Side-chain replacements in a nanobody designed against a Nitrospiraceae protein

The target is an oxidoreductase molybdopterin-binding domain-containing protein from Nitrospiraceae, or possibly one domain of it.

Target sequence: MQSLYFTRKTLTQLPSAHQVFELPTLMPGMNVRGVKLQALLDVVTLNVGADHVTFESQDGKFSACLTIKQAADFGILVYEQDGASFPSERGGPFRLVTPGLGDLCANVKQVGRVIFSKGLIPDSRPPQACPEKE

Starting nanobody, numbered sequentially rather than by an antibody scheme: DVQLVESGGGLVQAGGSLGLSCAASGTISDIPRMGWYRQAPGKQREMVATSNKFGSTNYADSAKGRFTISRDNAKNTVYLQMNSLKPEDTAVYYCNYLRLRRTGPLEDYWGQGTQVTVSS

A model of the two together, with the target as the first chain:
């Protein structure tokens, strides 16, 4: 397993084509900034055979394990509101959302660890923790 | 540290072809994302083509169908084959290497650039 750590500065420097400046379904009317996980996954150095990524909350009480393809296709890491760090009351400083992933939604507030693995790691997603069901 | 060395630039007639190469050296464990950018006089630097470690490629609209990015991971080298060149392709072409290791900042490395001039 391989842990990844990053800062708001790191995320802001990822290619502009992958920056997201609105989330109309999950955060309507909010001036937020996030980045598609594709941009992060493009640049990380990974151990051979890594095919899953797990996002874990700072307190360790919640985690979501995704395939790298699911994370790349659907993942957005929200890190800014109104030009400042994403606020803690909304799940900042880093919040994972996966709009469009359907019933396999992941919504990890206060992301503390990002862990790459070969194979699935059991996660702690309870059914009611998927707020973006359509 | 990572150093990037571009080669292959030069003067070519409109409609011609040119191949660029960029060799990466230094502290390299893999090649996560490399790409080609260009800057024409008086313009902002723009993306031309990128390649990631999963084999995915991305092209600017101006390059689609004419340019091909490829990579040789064993040589830590990325290539740009440019066909059907036009005078508006005249620019300095830069190689870019972008990497995020487990801990530390986003590492953004650029070559010195190679001039491509397309005469009409």
């Amino acid at each position: 397993m391989q842990s990844l750590y990053f800062t708001r500065k790191t995320l802001t420097q990822l290619p502009s084509a992958h920056q997201v400046f609105e989330l109309p379904t999950l955060m309507p009317g909010m001036n937020v900034r996030g980045v598609k996980l594709q941009a992060l996954l493009d640049v990380v150095t990974l151990n051979v055979g890594a095919d899953h990524v797990t996002f874990e909350s700072q307190d360790g009480k919640f985690s979501a394990c995704l395939t790298i393809k699911q994370a790349a296709d659907f993942g957005i890491l929200v890190y800014e509101q109104d030009g400042a760090s994403f606020p803690s009351e909304r799940g900042g400083p880093f919040r994972l959302v996966t709009p469009g992933l359907g019933d396999l939604c992941a919504n990890v507030k206060q992301v503390g660890r990002v862990i790459f693995s070969k194979g699935l790691i059991p996660d702690s997603r309870p059914p009611q923790a998927c707020p973006e069901k359509e | 540290d990572v150093q990037l060395v571009e080669s292959g630039g030069g003067l070519v007639q409109a409609g011609g072809s040119l191949g660029l190469s960029c060799a990466a050296s230094g502290t390299i464990s893999d090649i996560p994302r490399m790409g080609w950018y260009r800057q024409a006089p008086g313009k902002q630097r723009e993306m031309v083509a990128t390649s990631n470690k999963f084999g995915s490629t991305n092209y600017a609209d101006s390059a689609k169908g004419r340019f091909t990015i490829s990579r040789d991971n064993a040589k830590n080298t990325v290539y740009l084959q440019m066909n059907s060149l036009k005078p508006e392709d005249t620019a300095v072409y830069y190689c870019n290497y972008l990497r995020l290791r487990r801990t530390g900042p986003l590492e953004d490395y650029w070559g010195q650039g190679t001039q491509v001039t397309v005469s009409s």

All structures and outcomes here are computed predictions, not assay measurements.

Trial 1 changes the binder's Leu106 to Thr in CDR3. Predicted affinity decreases relative to the parent, meaning the best design so far, here the starting one. Leu106 rests against the target's Gln13, Leu14 and Val43, whereas the threonine variant cannot be placed reliably. A shorter, more polar side chain probably covers this largely nonpolar patch less well. Leu106 stays.

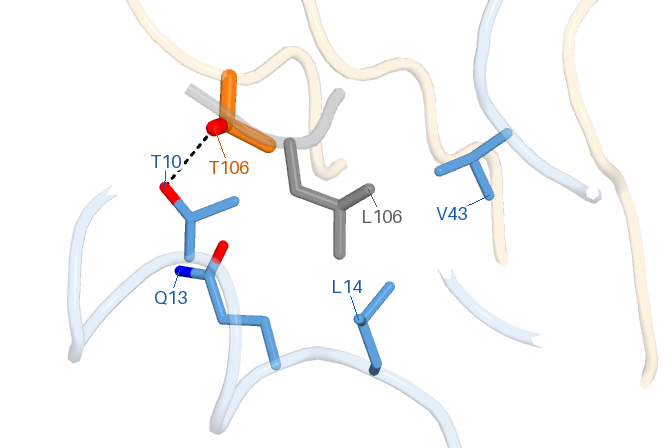
Leu106 to Thr, with the old side chain in gray, the new one in orange, and target residues Thr10, Gln13, Leu14 and Val43 in blue. Only one of the repeated predictions is pictured each time, with dashes for its possible hydrogen bonds; the discussion ignores those that don't recur across predictions.

Trial 2 combines Ser29 to Asp in CDR1 with Arg102 to Phe in CDR3. The predicted effect on binding is positive. Ser29 only grazes the target's Thr45, and Asp29 has no consistent contact. Phe102 keeps the arginine's backbone hydrogen bond to target Tyr5 and adds packing against Gln2, Ser3, Leu4, Val44 and Phe116. Burial of the ring is the likelier source of the gain, although this trial cannot separate the replacements. Both enter the new parent.

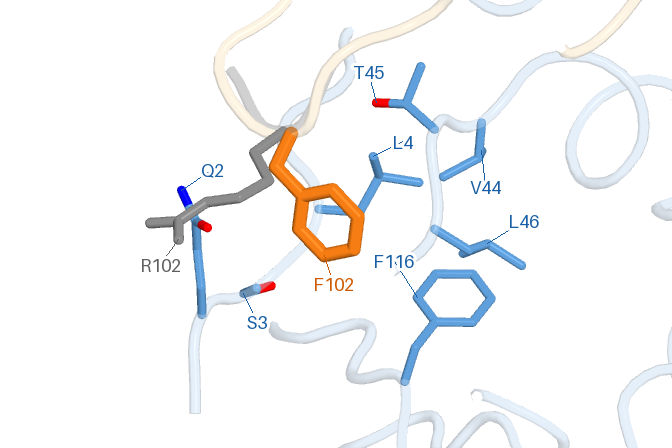
Arg102 to Phe, with target residues including Gln2, Ser3, Leu4, Val44 and Phe116.

Trial 3 changes Arg99 to Glu in CDR3. The model says this greatly weakens the interface. Arg99 only brushes the target's Val43 and Thr45, and the variant has no dependable bound structure, so contacts do not explain so large a loss. Reversing the charge may be unfavorable near a target segment that includes Asp42. The parent keeps Arg99.

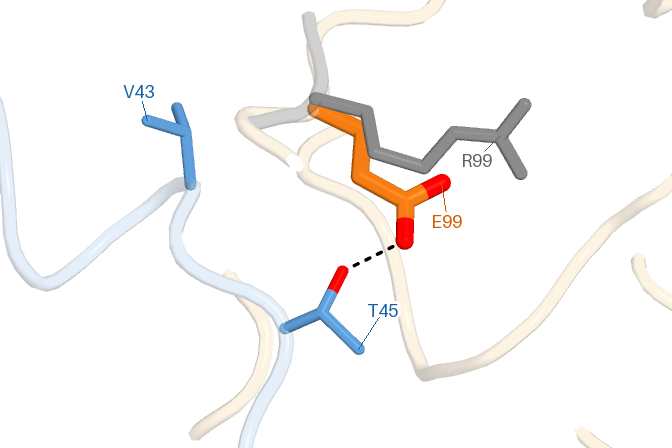
Arg99 to Glu, with target residues Val43 and Thr45.

Trial 4 changes Arg101 to Leu, also in CDR3. With this replacement, the binder is expected to bind less strongly than the parent. Both residues make only glancing contact with the target's Leu4 and Thr45, which leaves the loss unexplained. Possibly a position with so little burial against the target suits a charged side chain better than a greasy one. Arg101 stays.

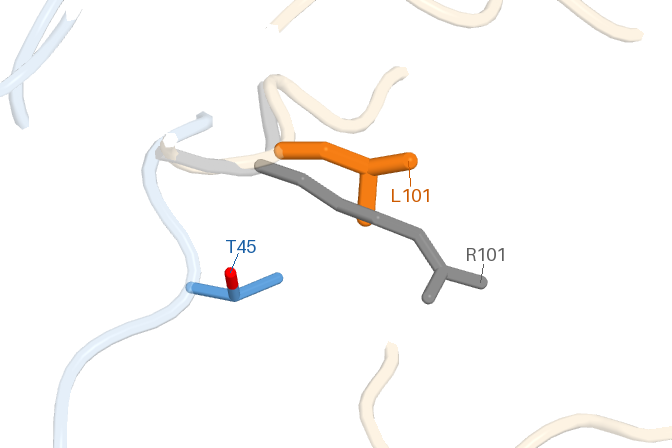
Arg101 to Leu, with target residue Thr45.

Trial 5 changes Phe102 to Asp. In terms of predicted binding, this is a large step backward from the parent. The ring lies among the target's Gln2, Ser3, Leu4, Val44 and Phe116, and with aspartate the model finds no trustworthy arrangement. A small carboxylate is costly to remove from water and probably cannot stand in for a ring on this partly hydrophobic surface. Phe102 is retained.

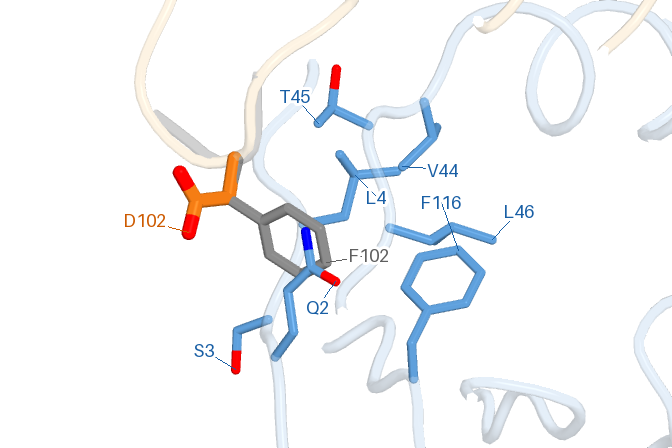
Phe102 to Asp, with target residues including Gln2, Ser3, Leu4, Val44 and Phe116.

In trial 6 the binder is altered by Lys53 to Ile in CDR2. Its modelled grip on the target is greatly loosened. Lys53 forms a hydrogen bond to the backbone of target Val44, while the variant's placement is uncertain. Lysine carries an amino group on a long, flexible arm that can reach backbone carbonyls. Isoleucine has neither the reach nor the donor, which plausibly accounts for the loss. Lys53 stays.

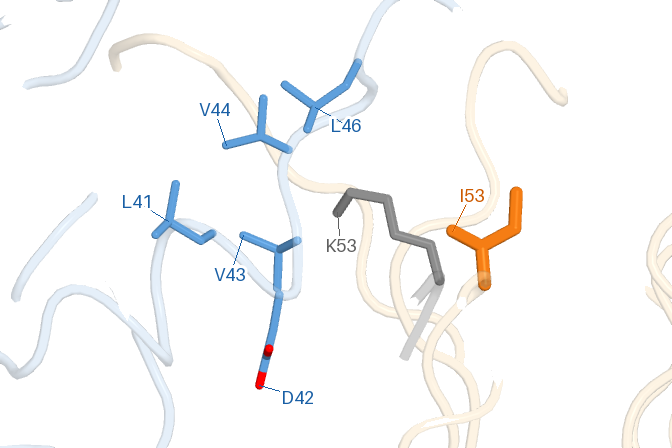
Lys53 to Ile, with the variant laid onto the parent's pose beside target residues Leu41, Asp42, Val43, Val44 and Leu46.

Trial 7 changes Asp30 to Gly in CDR1. Predicted affinity is maintained at about the parent's level. Asp30 lies against the target's Thr45, and glycine makes no lasting contact. Either that contact is worth little, or glycine's greater backbone freedom offsets its loss. The replacement is not carried forward.

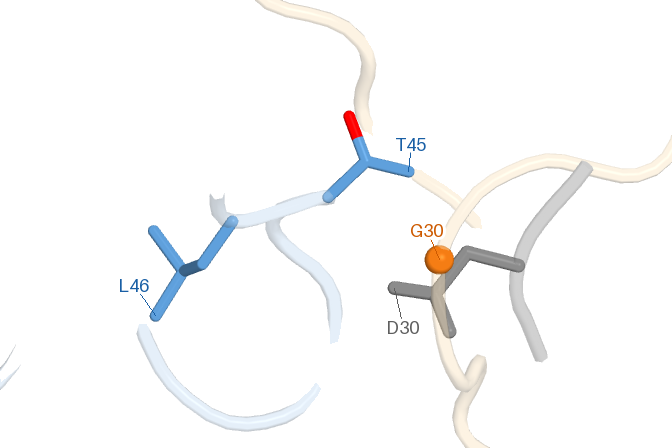
Asp30 to Gly, with target residues Thr45 and Leu46.

Trial 8 changes Leu98 to Met in CDR3. The computed effect on binding is positive. Both side chains sit against the target's Pro15 and Val43, so no new partner explains the gain. Methionine is similarly nonpolar but longer and unbranched, and it may settle more closely onto the same surface. Met98 joins the parent.

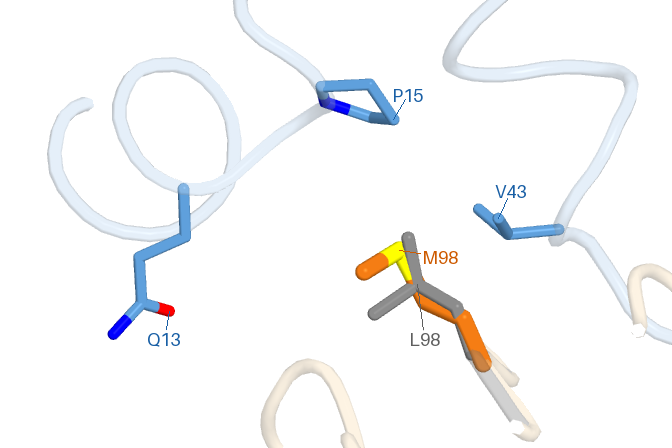
Leu98 to Met, with target residues Gln13, Pro15 and Val43.

Trial 9 changes Arg33 to Thr in CDR1. According to the model, this weakens the interface. Arg33 lies across the target's Asp42 and Val43, and threonine trades that packing for a hydrogen bond to the Asp42 backbone. The binder's Phe54 also loses contact with target Leu46 and Ile68. The new bond apparently does not repay the loss of surface covered by a larger side chain. The parent is unchanged.

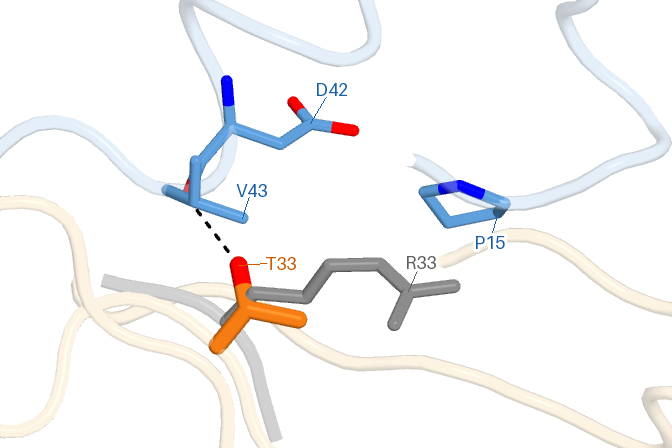
Arg33 to Thr, with target residues Pro15, Asp42 and Val43.

Trial 10 changes Leu100 to His in CDR3. So edited, the binder is predicted to bind far less strongly. Leu100 nestles among the target's Leu4, Thr10, Val43 and Val44, while its backbone hydrogen-bonds to those of Val43 and Thr45. Histidine keeps the backbone pairing and adds a hydrogen bond to the backbone of target Tyr5, but loses the Thr10 contact. Burying a polar ring in this mostly nonpolar site probably costs more than the added bond returns. Leu100 stays.

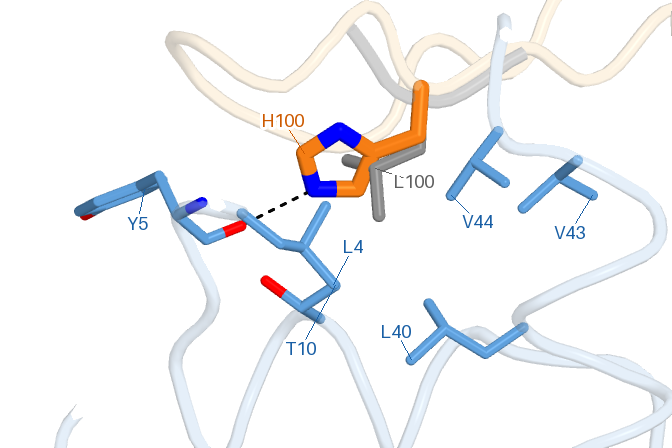
Leu100 to His, with target residues Leu4, Tyr5, Thr10, Leu40, Val43 and Val44.

Trial 11 restores two starting residues, Asp29 to Ser and Met98 to Leu. For predicted binding, the pair is a step backward from the parent. Position 29 skims the target's Thr45 either way, and position 98 keeps Pro15 and Val43 as partners. The binder's Phe54 even gains contact with target Leu41, so the contacts offer no clear cause. The result agrees with the preference for methionine in trial 8, but does not isolate any contribution from Asp29. Asp29 and Met98 both remain.

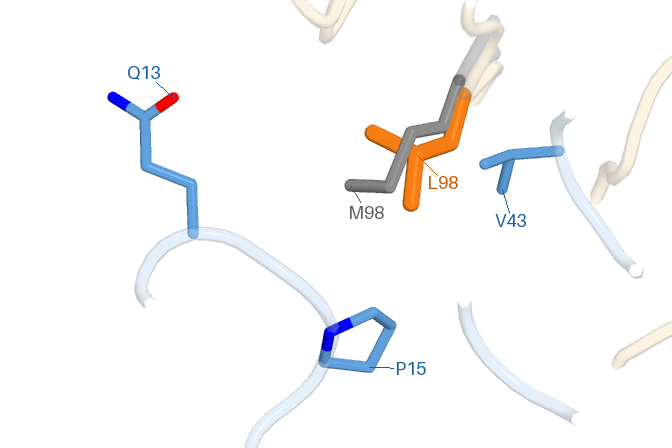
Met98 to Leu, with target residues Gln13, Pro15 and Val43.

In trial 12 the binder is altered by Arg33 to Phe. Its predicted hold on the target is tightened. Like arginine, and unlike threonine, phenylalanine covers the target's Asp42 and Val43. This suggests that the position needs bulk more than positive charge, even beside an aspartate. Other shifts may also matter: binder Asp29 gains a hydrogen bond to target Thr45, binder Pro32 leaves target Val43, and binder Phe54 and Phe102 leave target Leu46. Phe33 is carried forward.

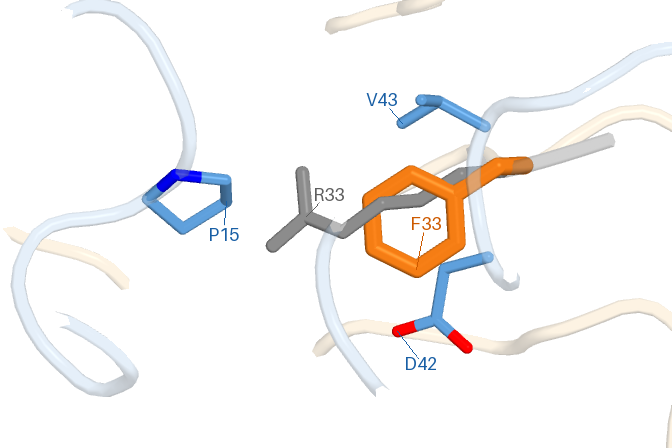
Arg33 to Phe, with target residues Pro15, Asp42 and Val43.

Trial 13 combines Leu100 to Tyr with Leu106 to Val. Computed affinity decreases sharply relative to the parent. Tyr100 keeps the backbone pairing, reaches the target's Leu14 and Leu40, and hydrogen-bonds to Thr10 and the Tyr5 backbone, but gives up Val44. Val106 keeps target Gln13 and exchanges Leu14 for Thr10. Elsewhere, binder Phe102 gains contact with target Thr45 and Leu46, but hydrogen bonds disappear between binder Asp29 and target Thr45, and between binder Lys53 and the target backbone at Leu41 and Asp42. The larger tyrosine may shift the binder's seating, though neither replacement can be blamed alone. Neither is kept.

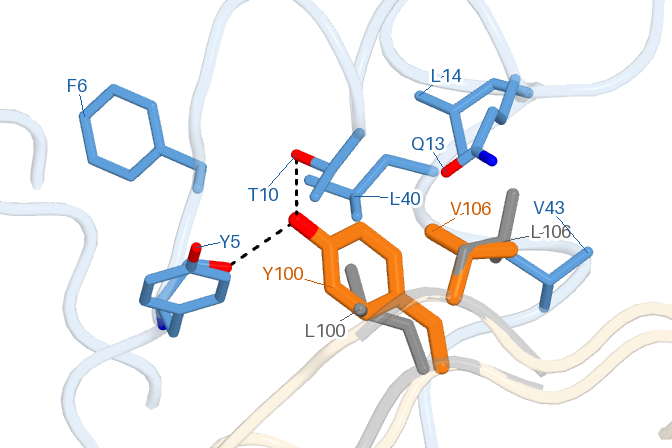
Leu100 to Tyr and Leu106 to Val, with target residues including Tyr5, Thr10, Gln13, Leu14, Leu40 and Val43.

Trial 14 changes Phe54 to Tyr in CDR2. The modelled effect on binding is negative. Phe54 leans on the target's Leu41 and Ile68, whereas tyrosine finds no stable contact. Binder Lys53 also loses its bond to the backbone of target Asp42, although binder Phe102 picks up target Leu46. The added hydroxyl probably suits the aliphatic patch poorly and displaces the ring. Phe54 stays.

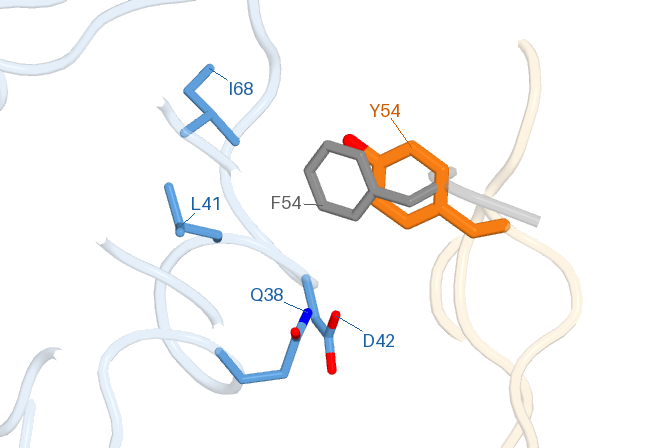
Phe54 to Tyr, with target residues Gln38, Leu41, Asp42 and Ile68.

Trial 15 combines Leu100 to Phe with Phe102 to Val. The model says the pair greatly weakens the interface. Phe100 retains the backbone pairing but exchanges target Val44 for Leu40. Val102 still meets the target's Gln2, Ser3 and Leu4, but loses Val44, Phe116 and the backbone bond to Tyr5. In CDR2, Lys53 loses its bonds to target Leu41 and Asp42, and Phe54 parts from target Ile68. Too much bulk at position 100 and too little at 102 is a reasonable reading, but their shares are unknown. The parent is unchanged.

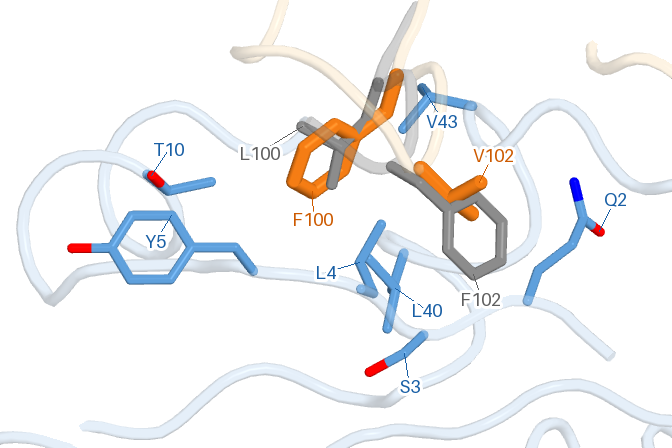
Leu100 to Phe and Phe102 to Val, with target residues Gln2, Ser3, Leu4, Tyr5, Thr10, Leu40 and Val43.

Trial 16 applies Asp30 to Gly to the current parent. With this replacement, the binder is expected to bind more strongly. Neither residue makes a persistent target contact, so direct contacts do not explain the gain. The same replacement is about neutral in trial 7, where the parent lacks Met98 and Phe33 and Asp30 still touches target Thr45. With that contact no longer there to lose, glycine's flexibility may now give CDR1 a net benefit. A replacement's effect can thus depend on its parent. Gly30 is kept.

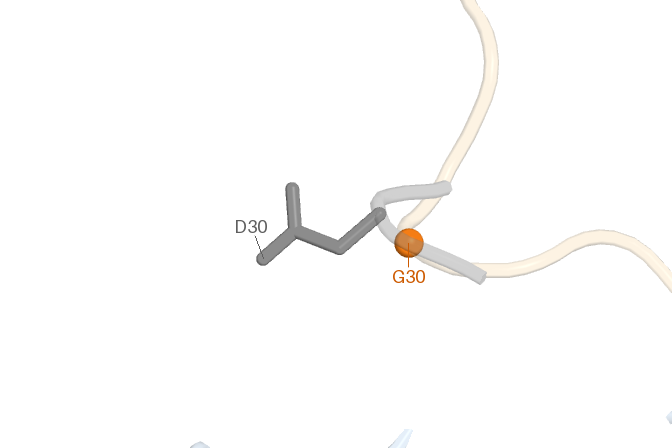
Asp30 to Gly, with no target residue close enough to be drawn.

The best design overall carries Ser29 to Asp, Asp30 to Gly, Arg33 to Phe, Leu98 to Met and Arg102 to Phe. It is predicted to bind far better than the starting nanobody, and its interface is modelled with confidence.

Final sequence: DVQLVESGGGLVQAGGSLGLSCAASGTIDGIPFMGWYRQAPGKQREMVATSNKFGSTNYADSAKGRFTISRDNAKNTVYLQMNSLKPEDTAVYYCNYMRLRFTGPLEDYWGQGTQVTVSS

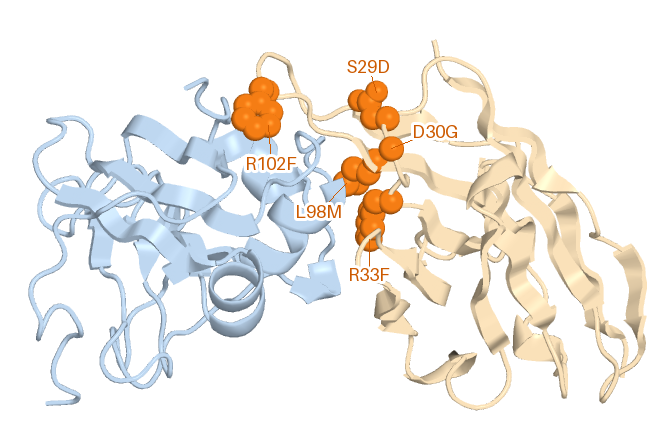
The whole final complex, with the target in pale blue, the binder in pale orange, and side chains that differ from the start as orange spheres.

The predictions favor a binder whose CDR3 pairs with the target's backbone and surrounds those bonds with nonpolar side chains. Binder Leu100 pairs with target Val43 and Thr45 while fitting against Leu4, Thr10 and Val44. Binder Phe102 pairs with target Tyr5 and spreads across Gln2, Ser3, Leu4, Val44 and Phe116. Flanking them, a flexible methionine at 98 suits target Pro15 and Val43, and leucine at 106 suits target Gln13, Leu14 and Val43.

In the other loops, the predictions favor phenylalanine at 33 over target Asp42 and Val43, phenylalanine at 54 against target Leu41 and Ile68, and lysine at 53 donating hydrogen bonds to the target backbone at Leu41, Asp42 and Val44. Binder Asn52 and Asp29 hydrogen-bond to target Asp42 and Thr45 respectively, though neither is tested alone. Glycine at 30 helps only in the later parent.

The predictions argue against histidine at 100, aspartate at 102, threonine at 33 or 106, isoleucine at 53 and tyrosine at 54. Phenylalanine and tyrosine at 100 are also suspect, although each is tried only alongside another replacement. The binder's Arg99 and Arg101 are preferred to glutamate and leucine respectively, despite their slight contacts. On this target, an extra hydrogen bond is not expected to make up for disturbed packing.